Stepwise changes to a nanobody against a Bacillaceae cyclodehydratase domain protein

The target is a bacteriocin biosynthesis cyclodehydratase domain protein from Bacillaceae.

Target sequence: MKIQLFEIGEFANRIGDMISKELEPDRVKVENNSLEKLPVRHDADLYMVISEHLCVDLCKYIDNISRNYKKYFLPIVMDHPYLTVGPFVQYSQGACYHCYYGRFMQHNPAPHVTRALEKHYRECIGKGPKGYHPLDAAIVSNWLIYSVKNSFNHFQGKLWRMNLVSRESVTSKVIGIHGCKRCGSKKDEKTRSYFALLNRLIGSYQEGEEYCESIK

Starting nanobody, numbered sequentially along the chain: QVQLVESGGGLVQAGGSLRLSCAASGRSLILYAMGWFRQAPGKERESVAAIDLLGTTTHYADSVKGRFTISRDNSKNTVYLQMNSLKPEDTAVYYCAATDYVSSTAPEDYEYWGQGTQVTVSS

In silico complex, binder last:
């Protein structure tokens, strides 16, 4: 499997170093917001983004590229105190990064803070909080080596998020947004219509979160 | 979030040419599919041309096919509309718009709009 790795900051550089012998990724250090100038390889099978801070524009851009070239995409983003691995994006199948970001913002208790951080990092790539625990880089690196060698296709839409302070982690699966502007689900339209009708008939069903979970 | 500013409109004789520019700021255009729309007085806004996220697929209204060309220059964060063989029927306010969709010609799919530039074609 040919891997292209986009790295933002020291946490990402450390992981890149630790996986290089086993995975031999083509490594690109992202030092500015000129995303159109990134040397994206057409022969990569997997695009990875690893970042010490929020990098939504880079992730959206690589997601667009991975869909167009029918490749895999894996973002790994630190947003203290959380480290999020995923979602694992398979081209042409299931939820995309835009679905993940939409769901993330829907459940975000402080969306204005997230938007402010995104704006900040568009201007100041690599200027996030400094410091990471070396064991966290080692955990991610060993997990990446294992996952790449044991096939990504089992992880479609899955992500896990770890609180770097409490060490608690949660695994979840991103549910595609009906009518997603990038990946749009043709099947979910009929299911959505069914739940809307059912809600009128029984008067208790609520769309939104329960609708999304019911589609699984 | 993305701000769009059109320029290059004006008065031109029938059969002439104009090139409209749409400069974006705040966000990179590589994240968006782009479209040009127009609205003549007393008429509904209509699609003129659209270009997808990567610039590989374009769409044109039947009334402008062969005369108008949409293009994008992501390094300049700008979208263009080259308008040749202009007709008085092309007189309208022209709007640049951006969408999160991979591509679209429907105005309701476009979230971000410029303020427009006037194009007037005299006979």
């Amino acid at each position: 499997m040919k891997i292209q790795l986009f790295e933002i900051g020291e946490f990402a550089n450390r992981i890149g170093d630790m996986i290089s012998k086993e995975l031999e990724p083509d490594r690109v250090k992202v030092e500015n917001n000129s995303l159109e100038k990134l040397p994206v390889r057409h022969d990569a099978d997997l695009y990875m983004v690893i970042s010490e801070h929020l990098c939504v524009d880079l992730c959206k851009y690589i997601d667009n590229i991975s869909r167009n070239y029918k490749k895999y995409f894996l973002p790994i983003v630190m947003d203290h105190p959380y480290l999020t691995v995923g979602p694992f994006v398979q081209y042409s199948q299931g939820a995309c990064y835009h679905c993940y970001y939409g769901r993330f913002m829907q459940h975000n208790p402080a969306p204005h803070v997230t938007r402010a951080l995104e704006k900040h990092y568009r201007e100041c790539i690599g200027k996030g909080p400094k410091g990471y625990h070396p064991l966290d880089a080692a955990i991610v690196s060993n997990w990446l080596i294992y996952s790449v060698k044991n096939s990504f296709n089992h992880f479609q839409g899955k992500l896990w998020r770890m609180n770097l302070v409490s060490r608690e982690s949660v695994t979840s699966k991103v549910i595609g947004i009906h009518g997603c502007k990038r990946c749009g689900s043709k099947k979910d339209e009929k299911t959505r219509s069914y739940f809307a009708l059912l809600n009128r008939l029984i008067g208790s069903y609520q769309e939104g979160e329960e609708y999304c979970e019911s589609i699984k | 979030q993305v701000q769009l500013v059109e320029s290059g409109g004006g008065l031109v004789q029938a059969g002439g040419s104009l090139r409209l520019s749409c400069a974006a700021s705040g966000r990179s255009l590589i994240l968006y599919a782009m479209g040009w729309f127009r609205q003549a007085p007393g008429k509904e806004r209509e699609s003129v041309a659209a270009i997808d996220l990567l610039g590989t697929t374009t769409h044109y209204a039947d009334s402008v096919k062969g005369r108008f060309t949409i293009s994008r220059d992501n390094s300049k964060n700008t979208v263009y509309l080259q308008m040749n063989s202009l007709k008085p029927e092309d007189t309208a306010v022209y709007y640049c718009a951006a969408t999160d969709y991979v591509s679209s010609t429907a105005p309701e799919d476009y979230e971000y709009w410029g303020q427009g530039t006037q194009v007037t074609v005299s006979s």

All structures and all shifts in binding described here are computational predictions, and none has been checked by experiment.

1. The first step puts arginine in place of Tyr101, a residue in the binder's CDR3 loop that rests against target Lys181. The result is a predicted loss, and the starting design remains the incumbent, the best so far. The variant has no reliable pose, but a positive charge beside a lysine is plausibly repelled.

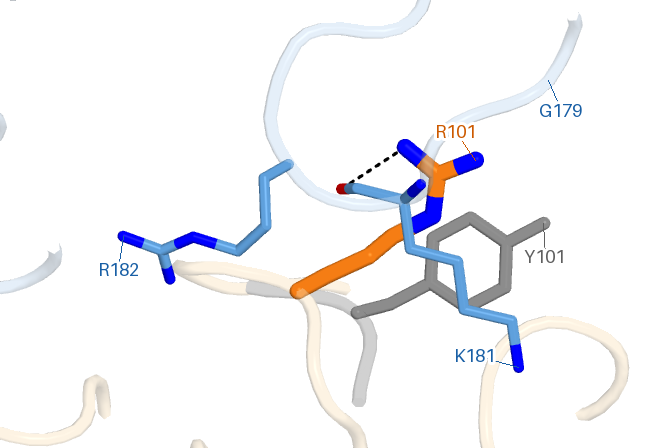
Arginine (orange) in place of binder Tyr101 (gray), with target Gly179, Lys181 and Arg182 (blue). In every panel, a dashed line is a polar contact in that particular model; the text counts only contacts that most of the models share.

2. Lysine goes in place of Ile30 in CDR1, which contacts target Leu35, Glu36 and Tyr61. The swap is predicted to weaken binding. Its contacts are uncertain, though this largely hydrophobic patch may suit a nonpolar side chain despite the nearby glutamate.

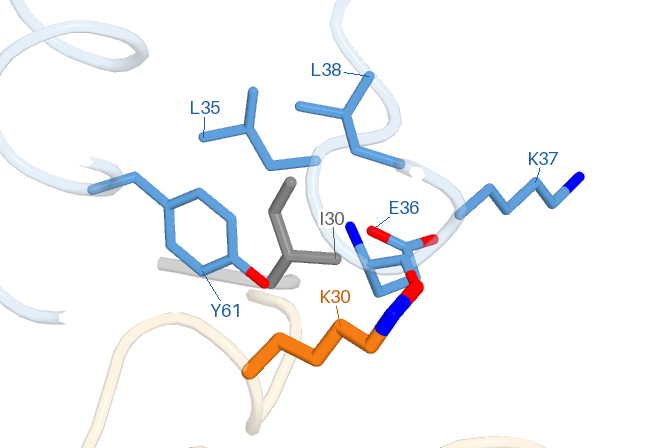
Lysine in place of binder Ile30, with target Leu35, Glu36 and Tyr61.

3. Valine in place of Arg27 in CDR1 accompanies histidine in place of Tyr101. The arginine forms a salt bridge with target Asp57, and the tyrosine touches target Lys181. Together the swaps give a predicted loss. No dependable pose emerges, and their effects cannot be separated.

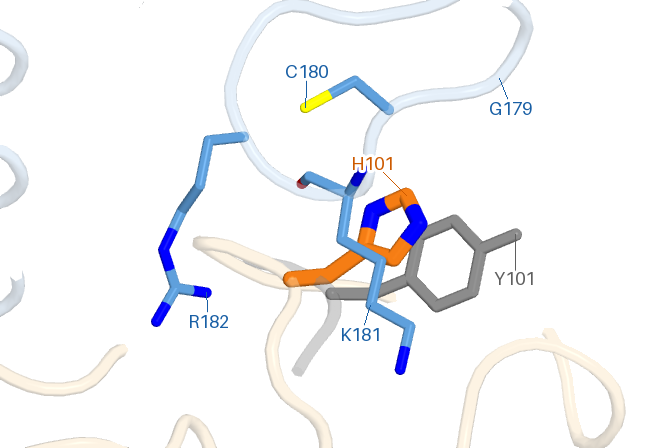
Histidine in place of binder Tyr101, with target Cys180, Lys181 and Arg182.

4. Aspartate in place of Tyr101 exchanges the ring lying against target Lys181 for a short acid. Binding is predicted to weaken, and the complex cannot be modelled confidently. Since both charges do poorly here, the ring's packing probably matters more than charge pairing.

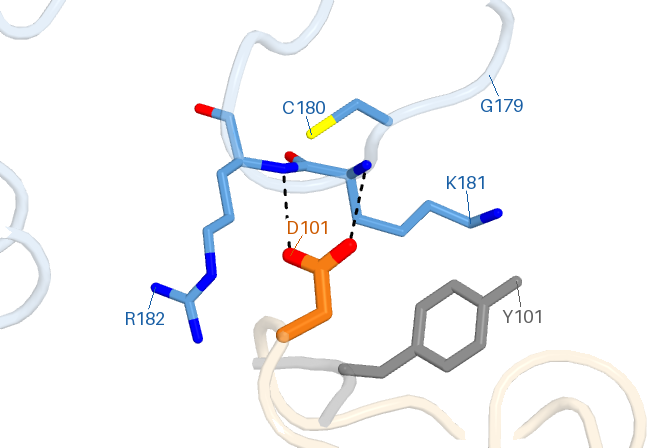
Aspartate in place of binder Tyr101, with target Cys180, Lys181 and Arg182.

5. Leucine goes in place of Arg27, which pairs with target Asp57 but also lies near the positive target residues Lys60 and Arg122, touching the latter. A predicted loss follows. The variant's placement is uncertain, but the salt bridge seems to be worth more than relief from the neighbouring like charges.

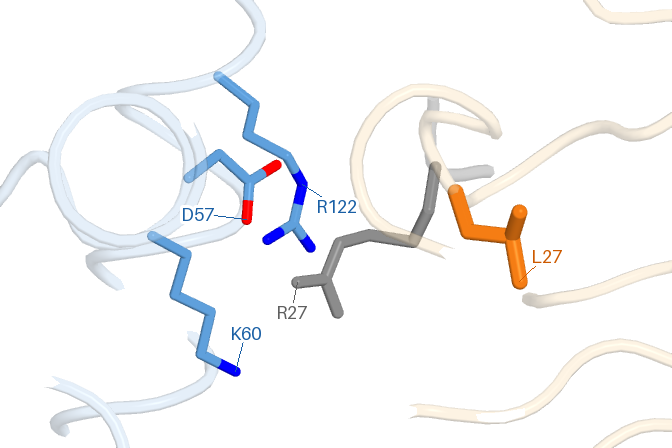
Leucine in place of binder Arg27, overlaid on the earlier pose, with target Asp57, Lys60 and Arg122.

6. Leucine goes in place of Ala106, a CDR3 residue with no steady target contact. The outcome is a large predicted gain, and this variant becomes the incumbent. Leu106 lies against target Glu189, Arg192 and Ser193. Binder Thr105 gains hydrogen bonds to target Glu189, and binder Asp109 now rests on target Arg192. In exchange, binder Leu31 loses its backbone hydrogen bond to target Arg182, while binder Leu53 and Asp100 stop packing against target Arg182 and Lys181, respectively. The longer side chain probably reaches the nonpolar stems of the charged residues on this target helix, settling CDR3 against it.

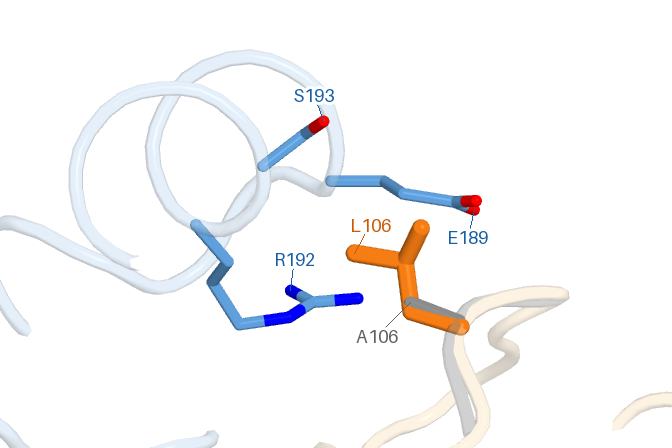
Leucine in place of binder Ala106, with the earlier binder overlaid on the variant's pose beside target Glu189, Arg192 and Ser193.

7. This step combines tryptophan in place of Leu53, a CDR2 residue touching target Asn64, with lysine in place of Leu106, which touches target Glu189, Arg192 and Ser193. The pair is predicted to weaken binding greatly. With no trustworthy pose, both crowding at position 53 and poorer packing at 106 remain possible causes.

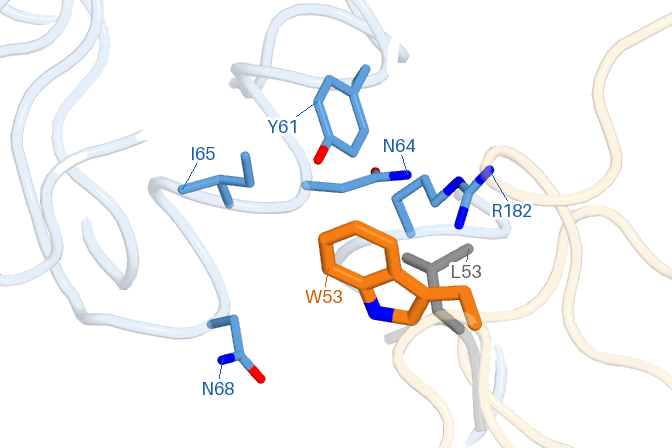
Tryptophan in place of binder Leu53, with target Tyr61, Asn64, Ile65 and Asn68.

8. Glutamate in place of Tyr101 joins lysine in place of Leu106. In the incumbent, the tyrosine contacts target Lys181 and Arg192, and the leucine sits on the helix bearing that arginine. The predicted loss is large, and the new contacts are unresolved. Trading packing side chains for charged ones may loosen CDR3's hold.

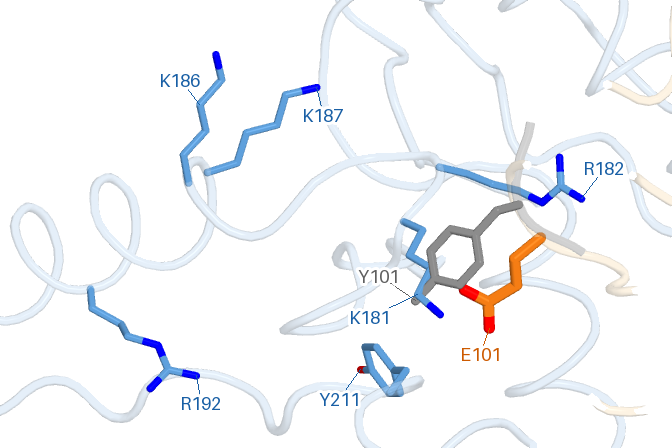
Glutamate in place of binder Tyr101, with target Lys181, Lys186, Lys187 and Arg192.

9. Glutamine goes in place of Asp109 in CDR3, which lies against target Arg192 and forms a salt bridge with it. This swap alone brings a large predicted loss. Although no pose is reliable, the likely cause is that a neutral amide cannot replace the charge pair.

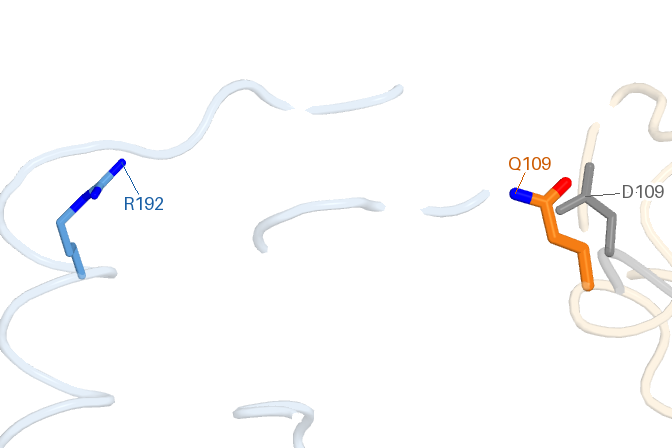
Glutamine in place of binder Asp109, with target Arg192.

10. Phenylalanine in place of Leu31 comes with asparagine in place of Ser104. The CDR1 leucine contacts target Asp57, Lys60 and Tyr61, whereas the CDR3 serine only grazes target Glu189 and Arg192. Binding is predicted to weaken sharply, with no clear binding mode. The ring may be too bulky for the leucine's site, but neither swap is tested alone.

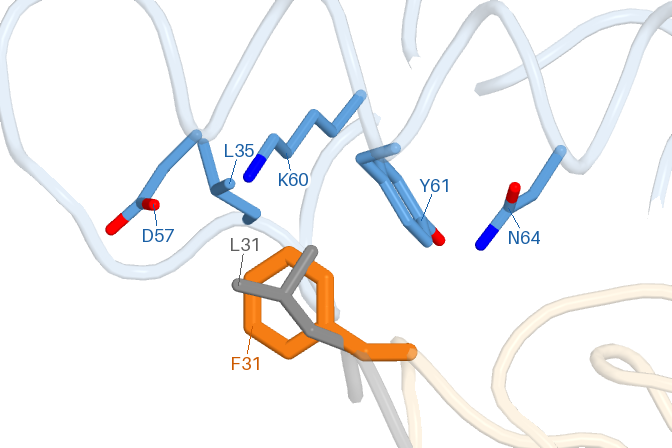
Phenylalanine in place of binder Leu31, with target Asp57, Lys60 and Tyr61.

11. Glutamate in place of Tyr101 is now the only swap, removing the ring that meets target Lys181 and Arg192. A large predicted loss results, and the binder cannot be placed with confidence. These basic residues apparently favor an aromatic surface over an acid at this position.

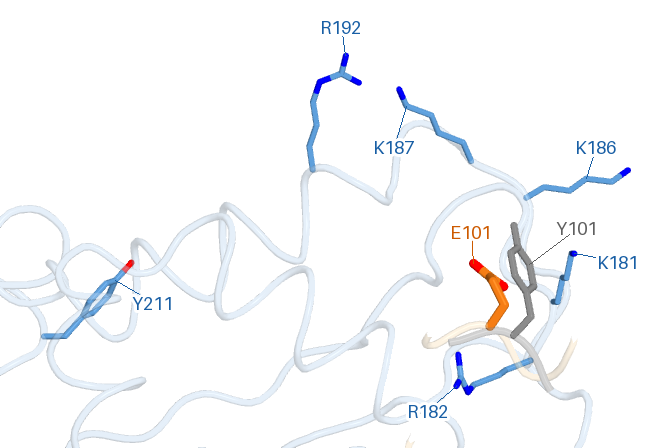
Glutamate in place of binder Tyr101, with target Lys181, Arg182 and Arg192.

12. Phenylalanine in place of Leu53, which touches target Asn64, is paired with glutamate in place of Tyr101, which touches target Lys181 and Arg192. The combination is predicted to weaken binding. In a shifted pose, Phe53 contacts target Tyr61, Asn64 and Ile65, while Glu101 keeps only target Lys181. That lysine also gains packing from binder Val102 and a salt bridge from binder Asp109, but loses its bridge to binder Asp100. Binder Asn74 leaves target Glu36, and binder Thr105 loses its backbone hydrogen bond to target Glu189. The loss is smaller than in step 11, suggesting that phenylalanine's broader packing partly offsets the glutamate.

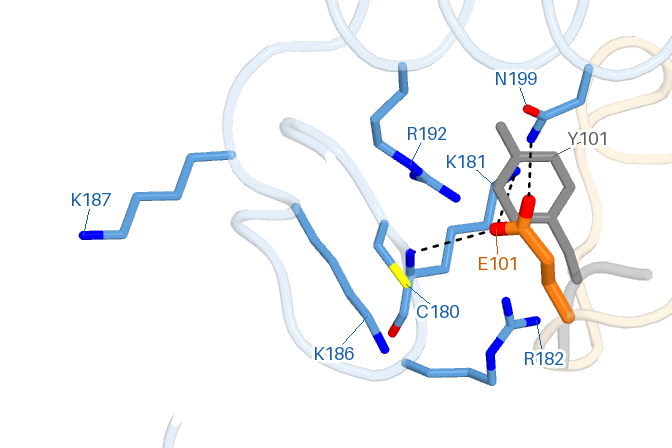
Glutamate in place of binder Tyr101, with target Lys181, Arg182, Arg192 and Asn199.

13. Phenylalanine in place of Leu53 next accompanies proline in place of Leu106. The first leucine contacts target Asn64, and the second target Glu189, Arg192 and Ser193. The outcome is a predicted loss. Phe53 spreads over target Tyr61, Asn64, Ile65 and Asn68, but Pro106 makes no lasting contact. Binder Leu54 leaves target Asn68, binder Thr105 loses its backbone hydrogen bond, and binder Asp100 trades its salt bridge with target Lys181 for packing. A looser CDR3 probably outweighs whatever the ring adds.

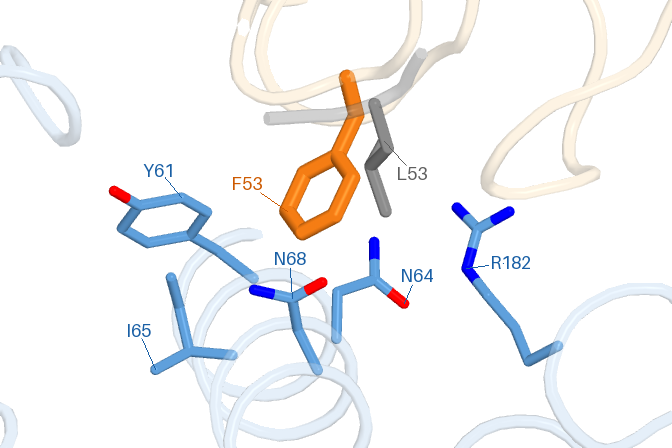
Phenylalanine in place of binder Leu53, with target Tyr61, Asn64, Ile65 and Asn68.

14. Glutamine goes in place of Leu53, beside target Asn64, and tryptophan in place of Asp100, which forms a salt bridge from CDR3 to target Lys181. These swaps are predicted to weaken binding greatly. No credible pose shows whether polarity at 53, or added bulk and lost charge at 100, is responsible.

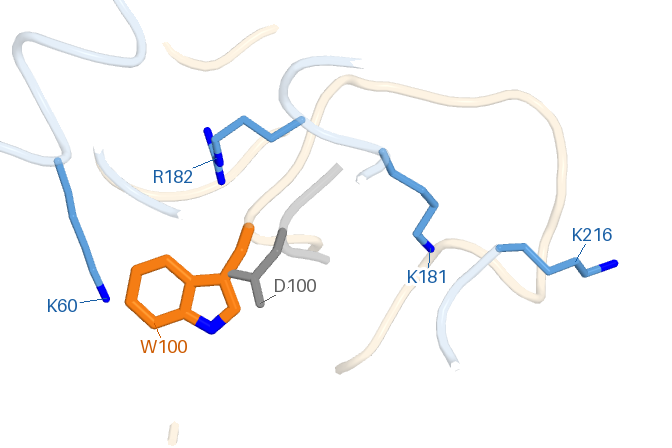
Tryptophan in place of binder Asp100, with target Lys60, Lys181 and Arg182.

15. Lysine in place of Glu111 reverses the charge of a CDR3 residue salt-bridged to target Lys181. The step produces a large predicted loss. The new geometry is uncertain, but attraction has probably turned into repulsion.

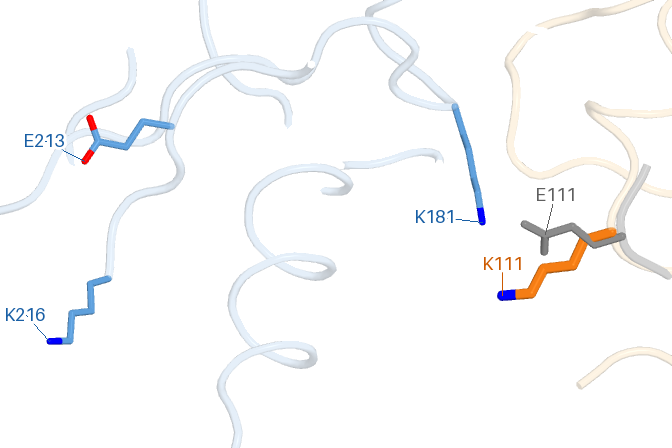
Lysine in place of binder Glu111, with target Lys181, Glu213 and Lys216.

16. Arginine in place of Thr57 in CDR2 comes with aspartate in place of Glu111. The threonine has no steady target contact, and the glutamate pairs with target Lys181. The swaps are predicted to strengthen binding, and both enter the incumbent. Binder Arg57 also lacks a steady contact, while Asp111 keeps the salt bridge. Binder Ser75, in the framework, now touches target Glu36, and binder Asp100 loses its bridge to target Lys181. These contacts do not clearly explain the gain, and neither swap can be credited alone.

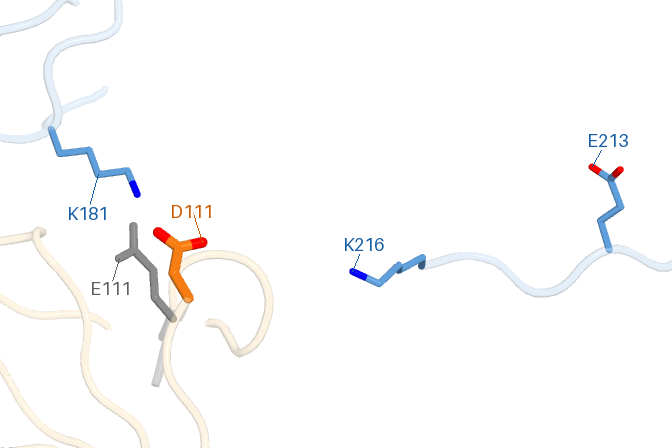
Aspartate in place of binder Glu111, with target Lys181, Glu213 and Lys216.

17. Lysine in place of Leu106, which rests on target Glu189, Arg192 and Ser193, is tested by itself. The predicted loss is large, and no pose is dependable. Lysine could pair with the glutamate, but poorer packing and repulsion from the arginine probably dominate. This swap may likewise have contributed in steps 7 and 8.

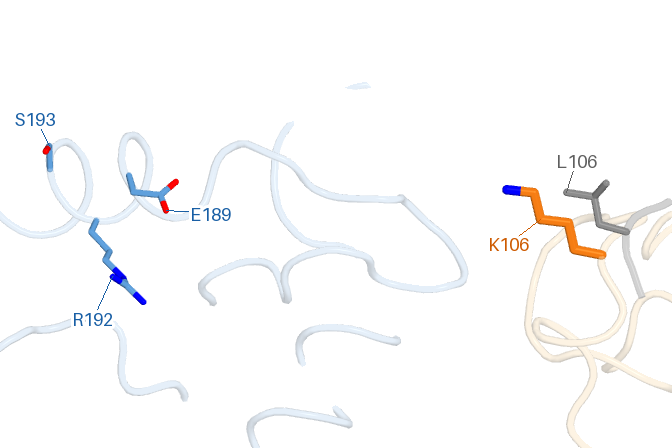
Lysine in place of binder Leu106, with target Glu189, Arg192 and Ser193.

18. Tyrosine in place of Arg27, the partner of target Asp57, is combined with aspartate in place of Tyr101, which contacts target Lys181 and Arg192. Binding is predicted to weaken greatly. The contacts cannot be assigned, though steps 4 and 5 suggest that losing either the ring or the salt bridge is costly.

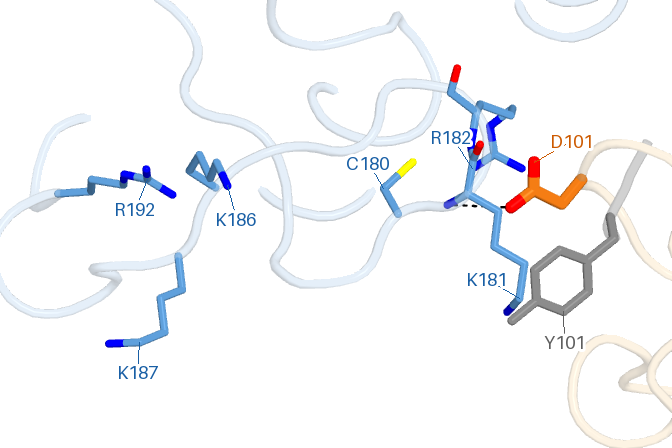
Aspartate in place of binder Tyr101, with target Lys181, Arg182 and Arg192.

The best design overall comes from step 16, with leucine in place of Ala106, arginine in place of Thr57 and aspartate in place of Glu111. It shows a large predicted gain over the start, and its interface is modelled with moderate confidence.

Final sequence: QVQLVESGGGLVQAGGSLRLSCAASGRSLILYAMGWFRQAPGKERESVAAIDLLGTRTHYADSVKGRFTISRDNSKNTVYLQMNSLKPEDTAVYYCAATDYVSSTLPEDYDYWGQGTQVTVSS

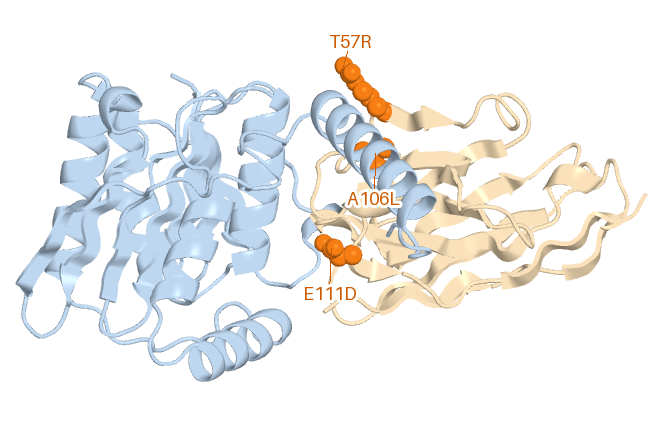
The final complex, with the target pale blue, the binder pale orange and the side chains that differ from the start as orange spheres.

The predictions favor a binder whose CDR3 combines packing with well-placed acids. Leucine at 106, against target Glu189, Arg192 and Ser193, gives the only gain traced to a single swap, and the neighbouring binder Thr105 adds hydrogen bonds. Tyrosine is preferred at 101, against target Lys181 and Arg192. Acids suit position 109, opposite target Arg192, and position 111, opposite target Lys181.

In CDR1, the predictions favor arginine at 27 for target Asp57, and aliphatic residues at 30 and, less certainly, 31 around target Tyr61. In CDR2, Leu53 and Leu54 cover target Asn64 and Asn68; phenylalanine at 53 and arginine at 57 remain untested as single swaps. The changes to avoid are charged residues at binder position 101, lysine at 30 or 106, and removal or reversal of the charges at 27, 109 and 111. Although this target surface is rich in basic residues, the predictions favor acids where they form specific salt bridges, and uncharged side chains at the main packing sites.